The target was a phasin family protein from Hyphomicrobiales.

Target sequence: MQEMPQFAEMPESVRNIMKSSIEQAKKAFDSFLEASEKAMVTFDNTPAISGTGLKTVNEKIAEFTKTNANANFRYAMKLADAKQVSEVVEMQNSHVREMMENFTRQMEQMRELMTGVMKDSAKNMPNIPGMPKFEG

Starting minibinder sequence: MSFLSMTPKEFAEFATYLPIKALAIFLDPLEQIIRYGNGEDAEEAREYYEEAKREYDRQIARL

Predicted structure:
Amino acid sequence: MQEMPQFAEMPESVRNIMKSSIEQAKKAFDSFLEASEKAMVTFDNTPAISGTGLKTVNEKIAEFTKTNANANFRYAMKLADAKQVSEVVEMQNSHVREMMENFTRQMEQMRELMTGVMKDSAKNMPNIPGMPKFEG
Amino acid sequence: MSFLSMTPKEFAEFATYLPIKALAIFLDPLEQIIRYGNGEDAEEAREYYEEAKREYDRQIARL
Repeated sequence: MQEMPQFAEMPESVRNIMKSSIEQAKKAFDSFLEASEKAMVTFDNTPAISGTGLKTVNEKIAEFTKTNANANFRYAMKLADAKQVSEVVEMQNSHVREMMENFTRQMEQMRELMTGVMKDSAKNMPNIPGMPKFEG
Repeated sequence: MSFLSMTPKEFAEFATYLPIKALAIFLDPLEQIIRYGNGEDAEEAREYYEEAKREYDRQIARL
């Protein structure tokens, strides 16, 4: 059991965690913006994905982006209100669990979506790992 | 047990079917788990992160 600081002061290591979390959220958001700009150019010149499939994929991407951004901003706001290291540790653990859940759900939803898009586009039906095989 | 139904190898192949925007979305939660998670969760997340990042970088290089 580590020694806890007095409740009236927050150690510099906790402030560094807060700064790192904010910088990480900014970096992730900046990376997403960069990828979105480049993907838009790619989609403009990529005839392989139909308009209906492209719209569906883009809507899901926007949904996942909002979910993750909201989680990151909520975490940043909780850290700004934290008064003790024990609170910061709990907030961090909770945020990690949420990120694990988001990744799992988003990956599974994207897998199902990509299966449908490939089928509707009449492209080769790839055997995407972990997908149920269907036979007509 | 993994928190995903796929292994990292299966995820690597799955990533090749994803648009670059979807790869970017997956990098974010994985990086959070790597940085702030316990050692076991961080190690598992790192395996998936490396596959997603490799494919993301490969697609960026083609633009």

All structures and binding effects described here came from computation, not from measurement.

## Mutant 1

Judged against the starting design, F14L, Y17E and A22I conferred greatly diminished predicted binding. In the original binder, Phe14 had rested against target Met107, Met110, Arg111 and Ile128, Tyr17 against Pro126 and Ile128, and Ala22 against Met110. The mutant could not be placed reliably on the target. A charged glutamate may have suited the nonpolar partners of Tyr17 poorly.

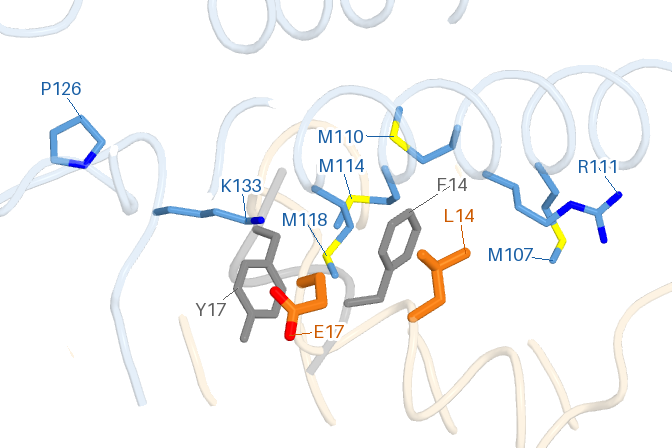
F14L and Y17E near target Met107, Met110, Arg111 and Pro126, with old side chains gray, new ones orange and target residues blue. Only one of the repeated predictions is pictured each time, with dashes for its possible hydrogen bonds; the text counts only contacts that most of the models share.

## Mutant 2

Carrying D28N, L30W and E31M, the binder was expected to attach far less firmly. In its second helix, Asp28 had hydrogen-bonded to target Asn72 and Leu30 had met target Phe103, while Glu31 had no lasting partner. No dependable binding mode emerged, but tryptophan may have been too bulky beside Phe103.

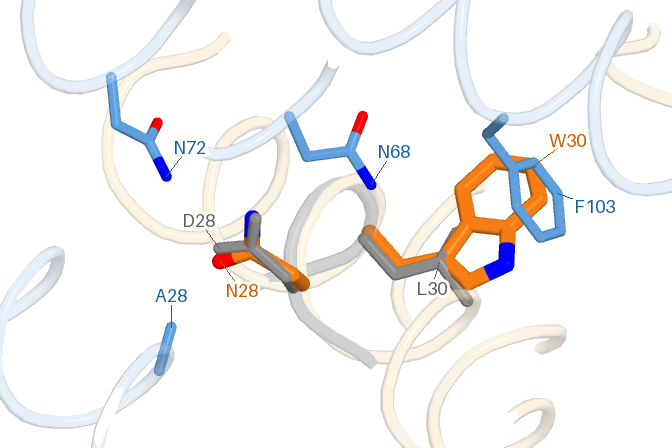
Overlay of D28N and L30W near target Asn68, Asn72 and Phe103.

## Mutant 3

E10I, Q32S and I33W were predicted to weaken binding severely. Binder Glu10 had touched target Pro129, Gln32 had hydrogen-bonded to His95 and leaned on Met99, and Ile33 had fitted against Val96, Met99 and Met100. The mutant's placement was uncertain. Serine possibly lacked the reach of glutamine, and tryptophan may have crowded the methionines.

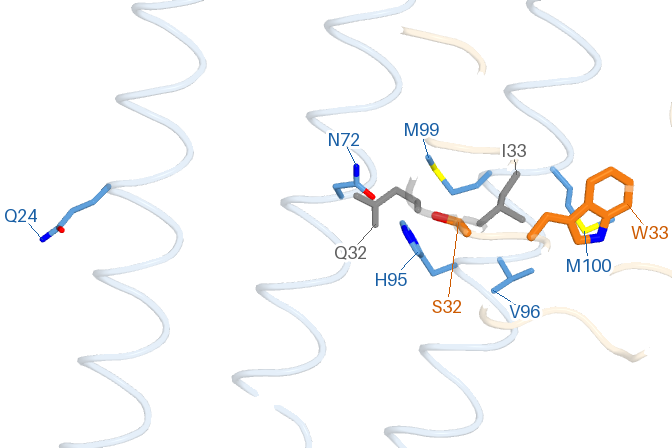
I33W and Q32S near target His95, Val96, Met99 and Met100.

## Mutant 4

Predicted affinity improved with P29Q, G37A and Q59K, and this mutant became the incumbent. Binder Pro29 had lain against target Met99 and Phe103; Gln29 kept the Phe103 contact and hydrogen-bonded to Asn68 and Gln106. Ala37, like the glycine before it, only grazed target Val96, and position 59 had no stable partner.

The binder also shifted, giving up the bond from its Asp28 to target Asn72 and the contacts of Met6 with target Met107 and Phe14 with target Met110. Proline cannot donate a backbone hydrogen bond, so its removal from the second helix may have mattered as much as the new side chain.

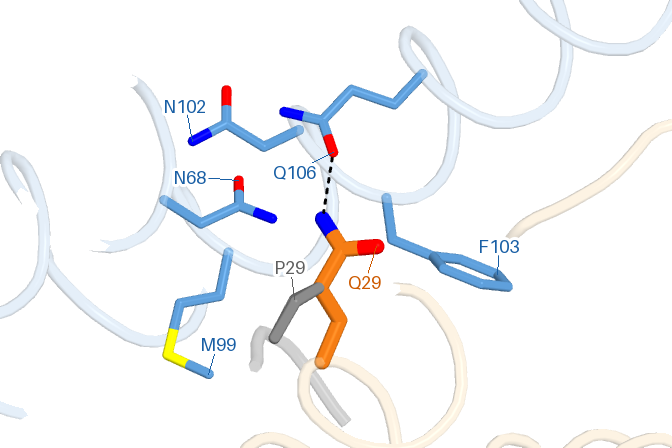
P29Q among target Asn68, Met99, Phe103 and Gln106.

## Mutant 5

The binder bearing F14L, I25V and L63Q was modelled to engage the target about as tightly as the incumbent, which was retained. Leu14 stayed on target Arg111 and exchanged Met107 for Met114. The shorter Val25 only brushed target Ile61 and Phe64, where isoleucine had packed, and position 63 stayed clear. New contacts elsewhere, including binder Pro19 with target Val57, may have compensated.

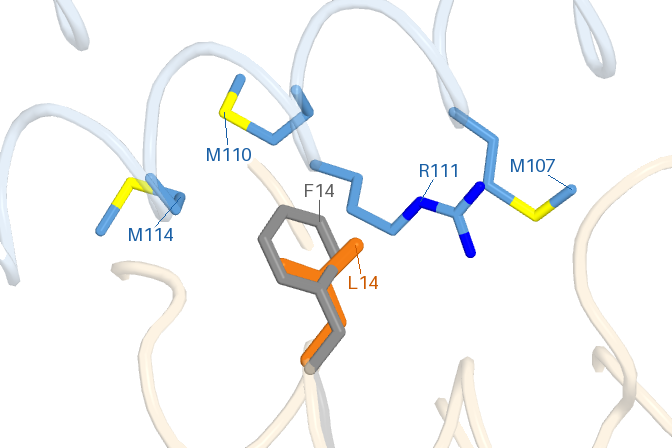
Overlay of F14L near target Met107, Arg111 and Met114.

## Mutant 6

The binder bearing M6Q, L18N and D41F fell far below the incumbent in the predictions. Its Met6, Leu18 and Asp41 had contacted target Arg111, Met110 and Met100, respectively. No credible complex was obtained. One possible cause was the exchange of a hydrophobic leucine for polar asparagine beside a methionine.

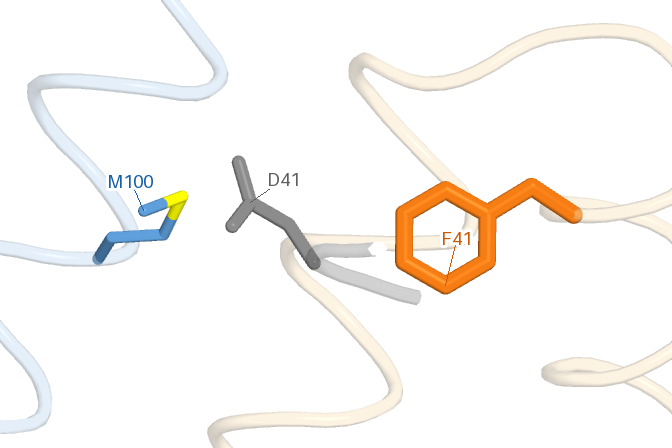
Overlay of D41F beside target Met100.

## Mutant 7

Judged against the incumbent, M6Y, F14E and K59N conferred essentially no change in predicted binding and were not kept. Binder Tyr6 and Glu14 both preserved contact with target Arg111, although position 14 lost Met107, and Asn59 had no steady partner. Binder Leu18 gained target Met107, while Pro19 and Ala22 gained Met110. Position 14 evidently did not require a ring, perhaps because arginine offers both an aliphatic stem and a positive charge.

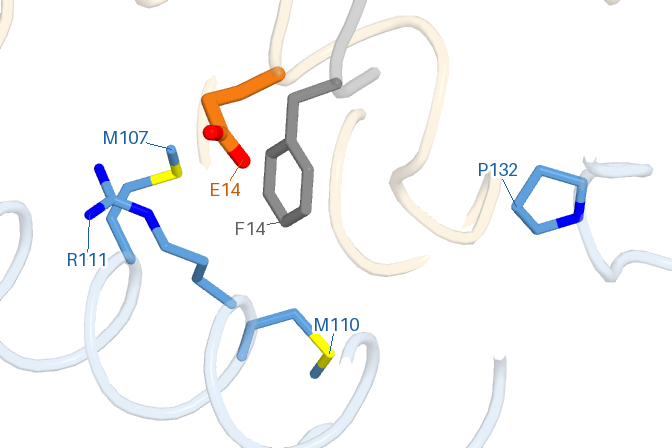
F14E near target Met107, Met110 and Arg111.

## Mutant 8

With F11N, P19E and F26H, the binder was expected to attach much less firmly. Its Phe11 had covered target Met107, Pro19 had touched Met114, and Phe26 had nestled among Phe103, Gln106, Met107 and Met110. The mutant's position was unresolved. Every mutation made a nonpolar contact residue more polar, which probably disfavored burial against this surface.

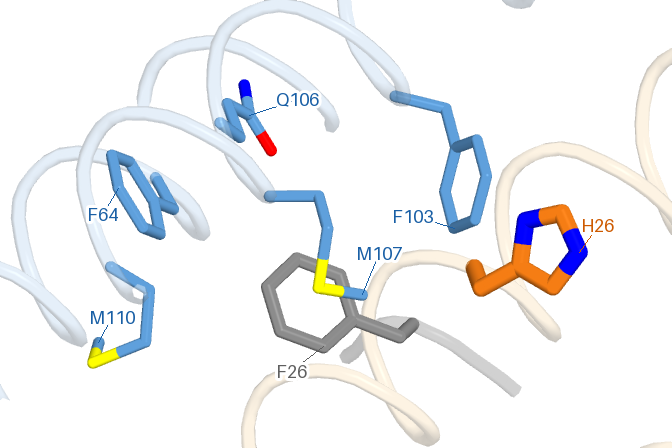
Overlay of F26H among target Phe103, Gln106, Met107 and Met110.

## Mutant 9

L4N, F11M and F26L were predicted to weaken binding sharply. Binder Asn4 lost the hold that leucine had on target Phe103, Thr104 and Met107, whereas Met11 still reached Met107. Leu26 retained target Phe103 and Met107 but lost Gln106 and Met110. Added contacts from binder Met6 and Phe14 did not make up the deficit, suggesting that this patch needed fuller hydrophobic coverage.

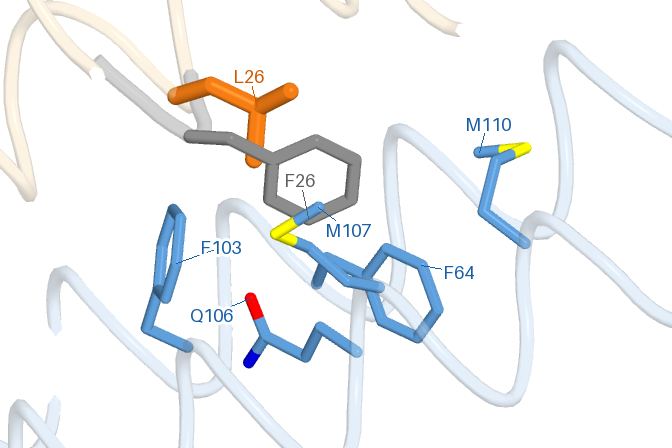
F26L among target Phe103, Gln106, Met107 and Met110.

## Mutant 10

Computed affinity improved with M1S, F14L and A22I, making this mutant the new incumbent. Binder Ala22 had reached only target Ile61, but Ile22 also met Phe64 and Met110, bridging two helical stretches. Leu14 again traded target Met107 for Met114 while keeping Arg111, and position 1 stayed free. Binder Met6, Phe26 and Tyr48 gained target Met107, Phe64 and Phe103, respectively.

Better filling by Ile22 was the likeliest explanation, although it was not tested alone. Since F14L and A22I had also appeared in the first mutant, Y17E became the chief suspect there, with the caveat that the backgrounds differed.

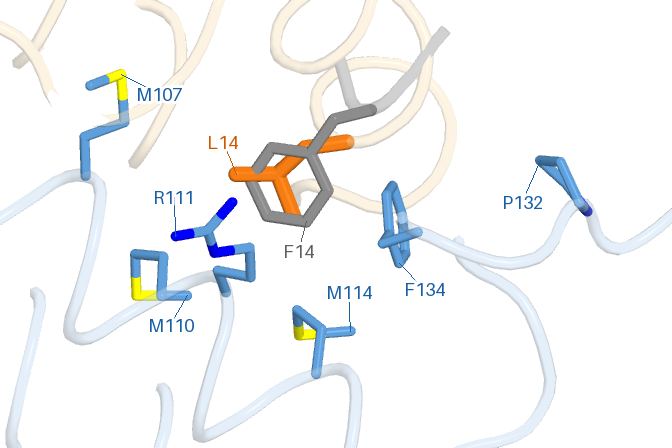
F14L near target Met107, Arg111 and Met114.

## Mutant 11

The binder bearing F3N, S5N and E10K was predicted to engage the target about as tightly as the incumbent, which stayed in place. Asn3 gave up the packing of phenylalanine on target Met100, Asn5 lost the serine's hydrogen bond to target Glu108, and Lys10 lost a faint contact with target Arg111. Binder Phe11 also left target Phe103, while Gln32 gained a bond to target Asn72. These amino-terminal contacts appeared dispensable or readily offset.

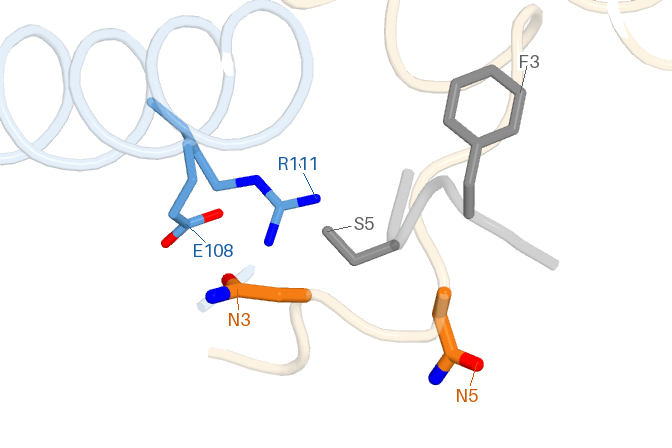
Overlay of F3N and S5N near target Glu108 and Arg111.

## Mutant 12

The binder bearing L18A, Q29E and L63Q substantially underperformed the incumbent in the models, and it docked differently. Ala18 lost the leucine's contact with target Met110. Glu29 left target Asn68 to touch Ala69 and hydrogen-bond to Asn72, while position 63 remained uninvolved. Either the shortened side chain or the new charge could have displaced the binder.

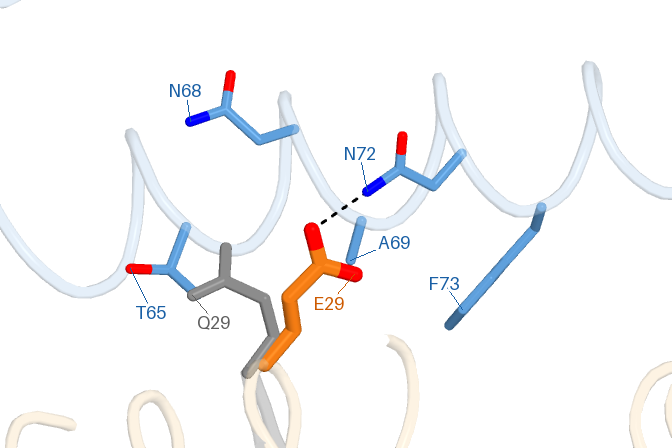
Overlay of Q29E near target Asn68, Ala69 and Asn72.

## Mutant 13

Relative to the incumbent, E10A, P19V and Y36L conferred much poorer predicted binding. In a changed binding mode, Val19 only skimmed target Met114, whereas proline had sat on Val57. Ala10 lost a marginal contact with target Arg111, and Leu36 kept target Gln92, adding a backbone hydrogen bond. The contacts did not clearly explain so large a loss, though Pro19 may have shaped the turn into the binder's second helix.

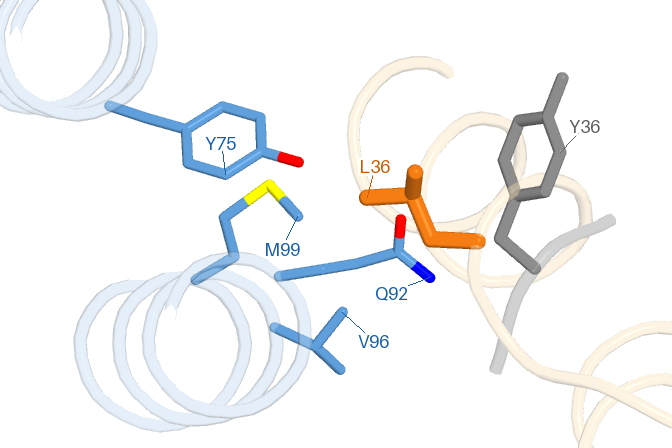
Overlay of Y36L near target Gln92, Val96 and Met99.

## Mutant 14

Carrying L18M, I33F and A37K, the binder was expected to hold the target far less firmly. Its Leu18 had contacted target Met110, Ile33 had met Met99 and Met100, and Ala37 had lain just within reach of Val96. No trustworthy arrangement was found. As with tryptophan earlier, a ring at binder position 33 may have been too large.

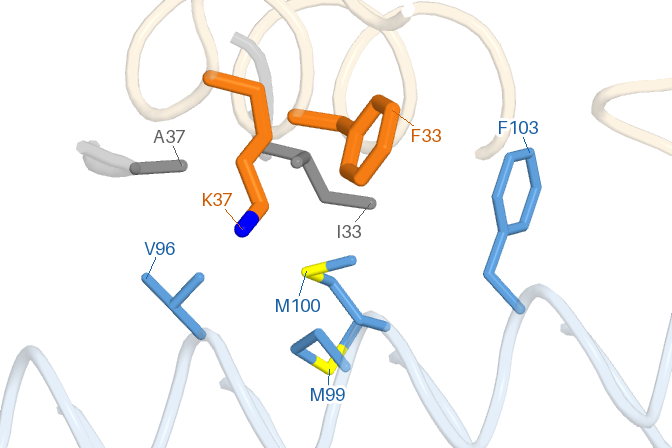
I33F and A37K near target Val96, Met99 and Met100.

## Mutant 15

Y17F, I20L and L30F were predicted to weaken binding greatly. Binder Phe17 lost the tyrosine's contact with target Met118, position 20 had no steady partner either way, and Phe30 remained on target Phe103. The binder shifted, separating its Phe26 from target Met110 and its Tyr48 from target Phe103 and Met107. These conservative mutations seemingly disturbed the fit of neighboring residues.

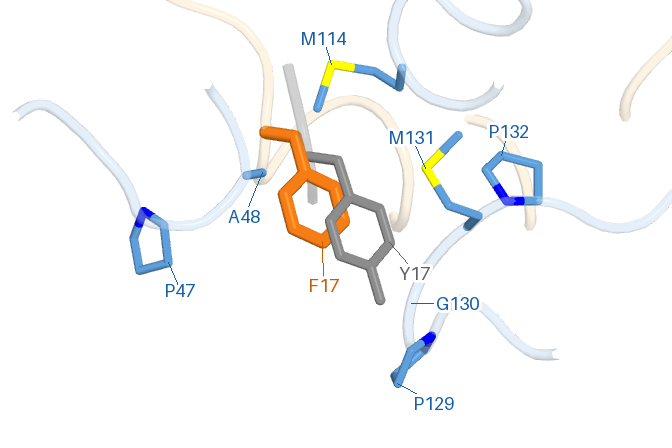
Y17F near target Met114, Pro129 and Met131.

## Mutant 16

Predicted affinity was essentially unaltered by Q29G, A37G and R62A, and the incumbent stood. Binder Gly29 lost the hydrogen bond to target Asn68 and only grazed Met99. Position 37 stayed at the edge of target Val96, and position 62 had no partner. Binder Gln32 left target Met99 and bonded to Asn72 and His95, perhaps compensating. Gln29 and Ala37 thus appeared replaceable, consistent with the fourth mutant having benefited from losing proline.

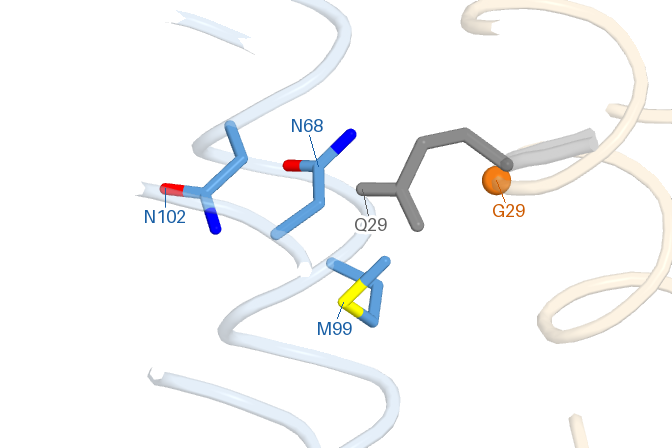
Q29G near target Asn68, Met99 and Asn102.

## Mutant 17

The binder bearing E10N, I20L and L30I was modelled to engage the target far less tightly than the incumbent. It docked differently, with Ile30 on target Phe32 instead of Phe103, Leu20 newly forming a backbone hydrogen bond to target Glu3, and Asn10 away from target Arg111. Isoleucine's branching near the backbone may have fitted the original site poorly, although I20L was also shared with the fifteenth mutant.

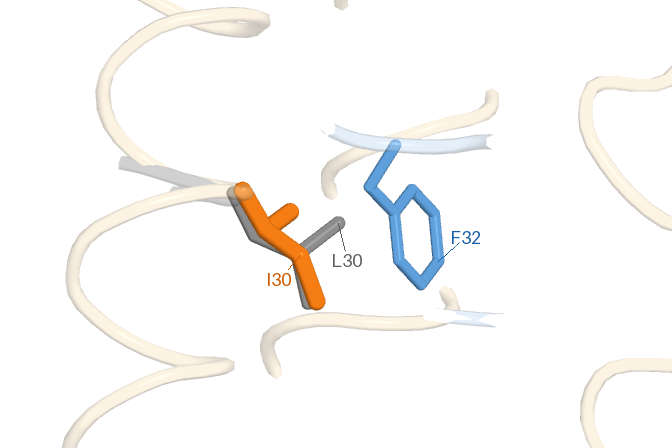
Overlay of L30I beside target Phe32.

## The final design

The tenth mutant was the best overall, carrying M1S, F14L, A22I, P29Q, G37A and Q59K. It was predicted to bind far better than the starting design, with a confidently modelled interface.

Final sequence: SSFLSMTPKEFAELATYLPIKILAIFLDQLEQIIRYANGEDAEEAREYYEEAKREYDRKIARL

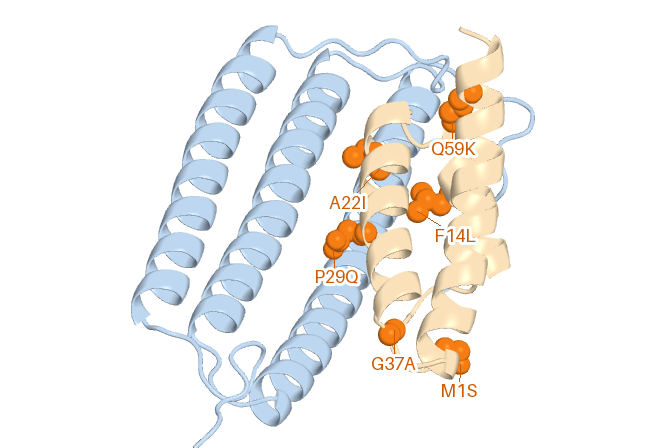
The final complex, with the target pale blue, the binder pale orange and side chains that differ from the start as orange spheres.

The predictions favored hydrophobic coverage of the target's helical face, centered on Phe103, Met107 and Met110 and flanked by Ile61 and Phe64 and by Met99 and Met100. On the binder, this meant aromatic Phe11 and Phe26 at the center, supported by Tyr48, and aliphatic Leu18, Ile22, Leu30 and Ile33 around them. Leu4, Tyr17 and Pro19 were also best retained. Position 14 accepted phenylalanine, leucine or glutamate beside target Arg111, and position 29 accepted glutamine or glycine.

The predictions disfavored polar replacements at binder positions 4, 11, 18, 19 and 26, aromatic bulk at 30 and 33, and possibly proline or glutamate at 29. Because mutations always came in groups, these assignments remained inferences. Overall, the models favored closely fitted nonpolar side chains, while hydrogen bonds at the margins appeared interchangeable.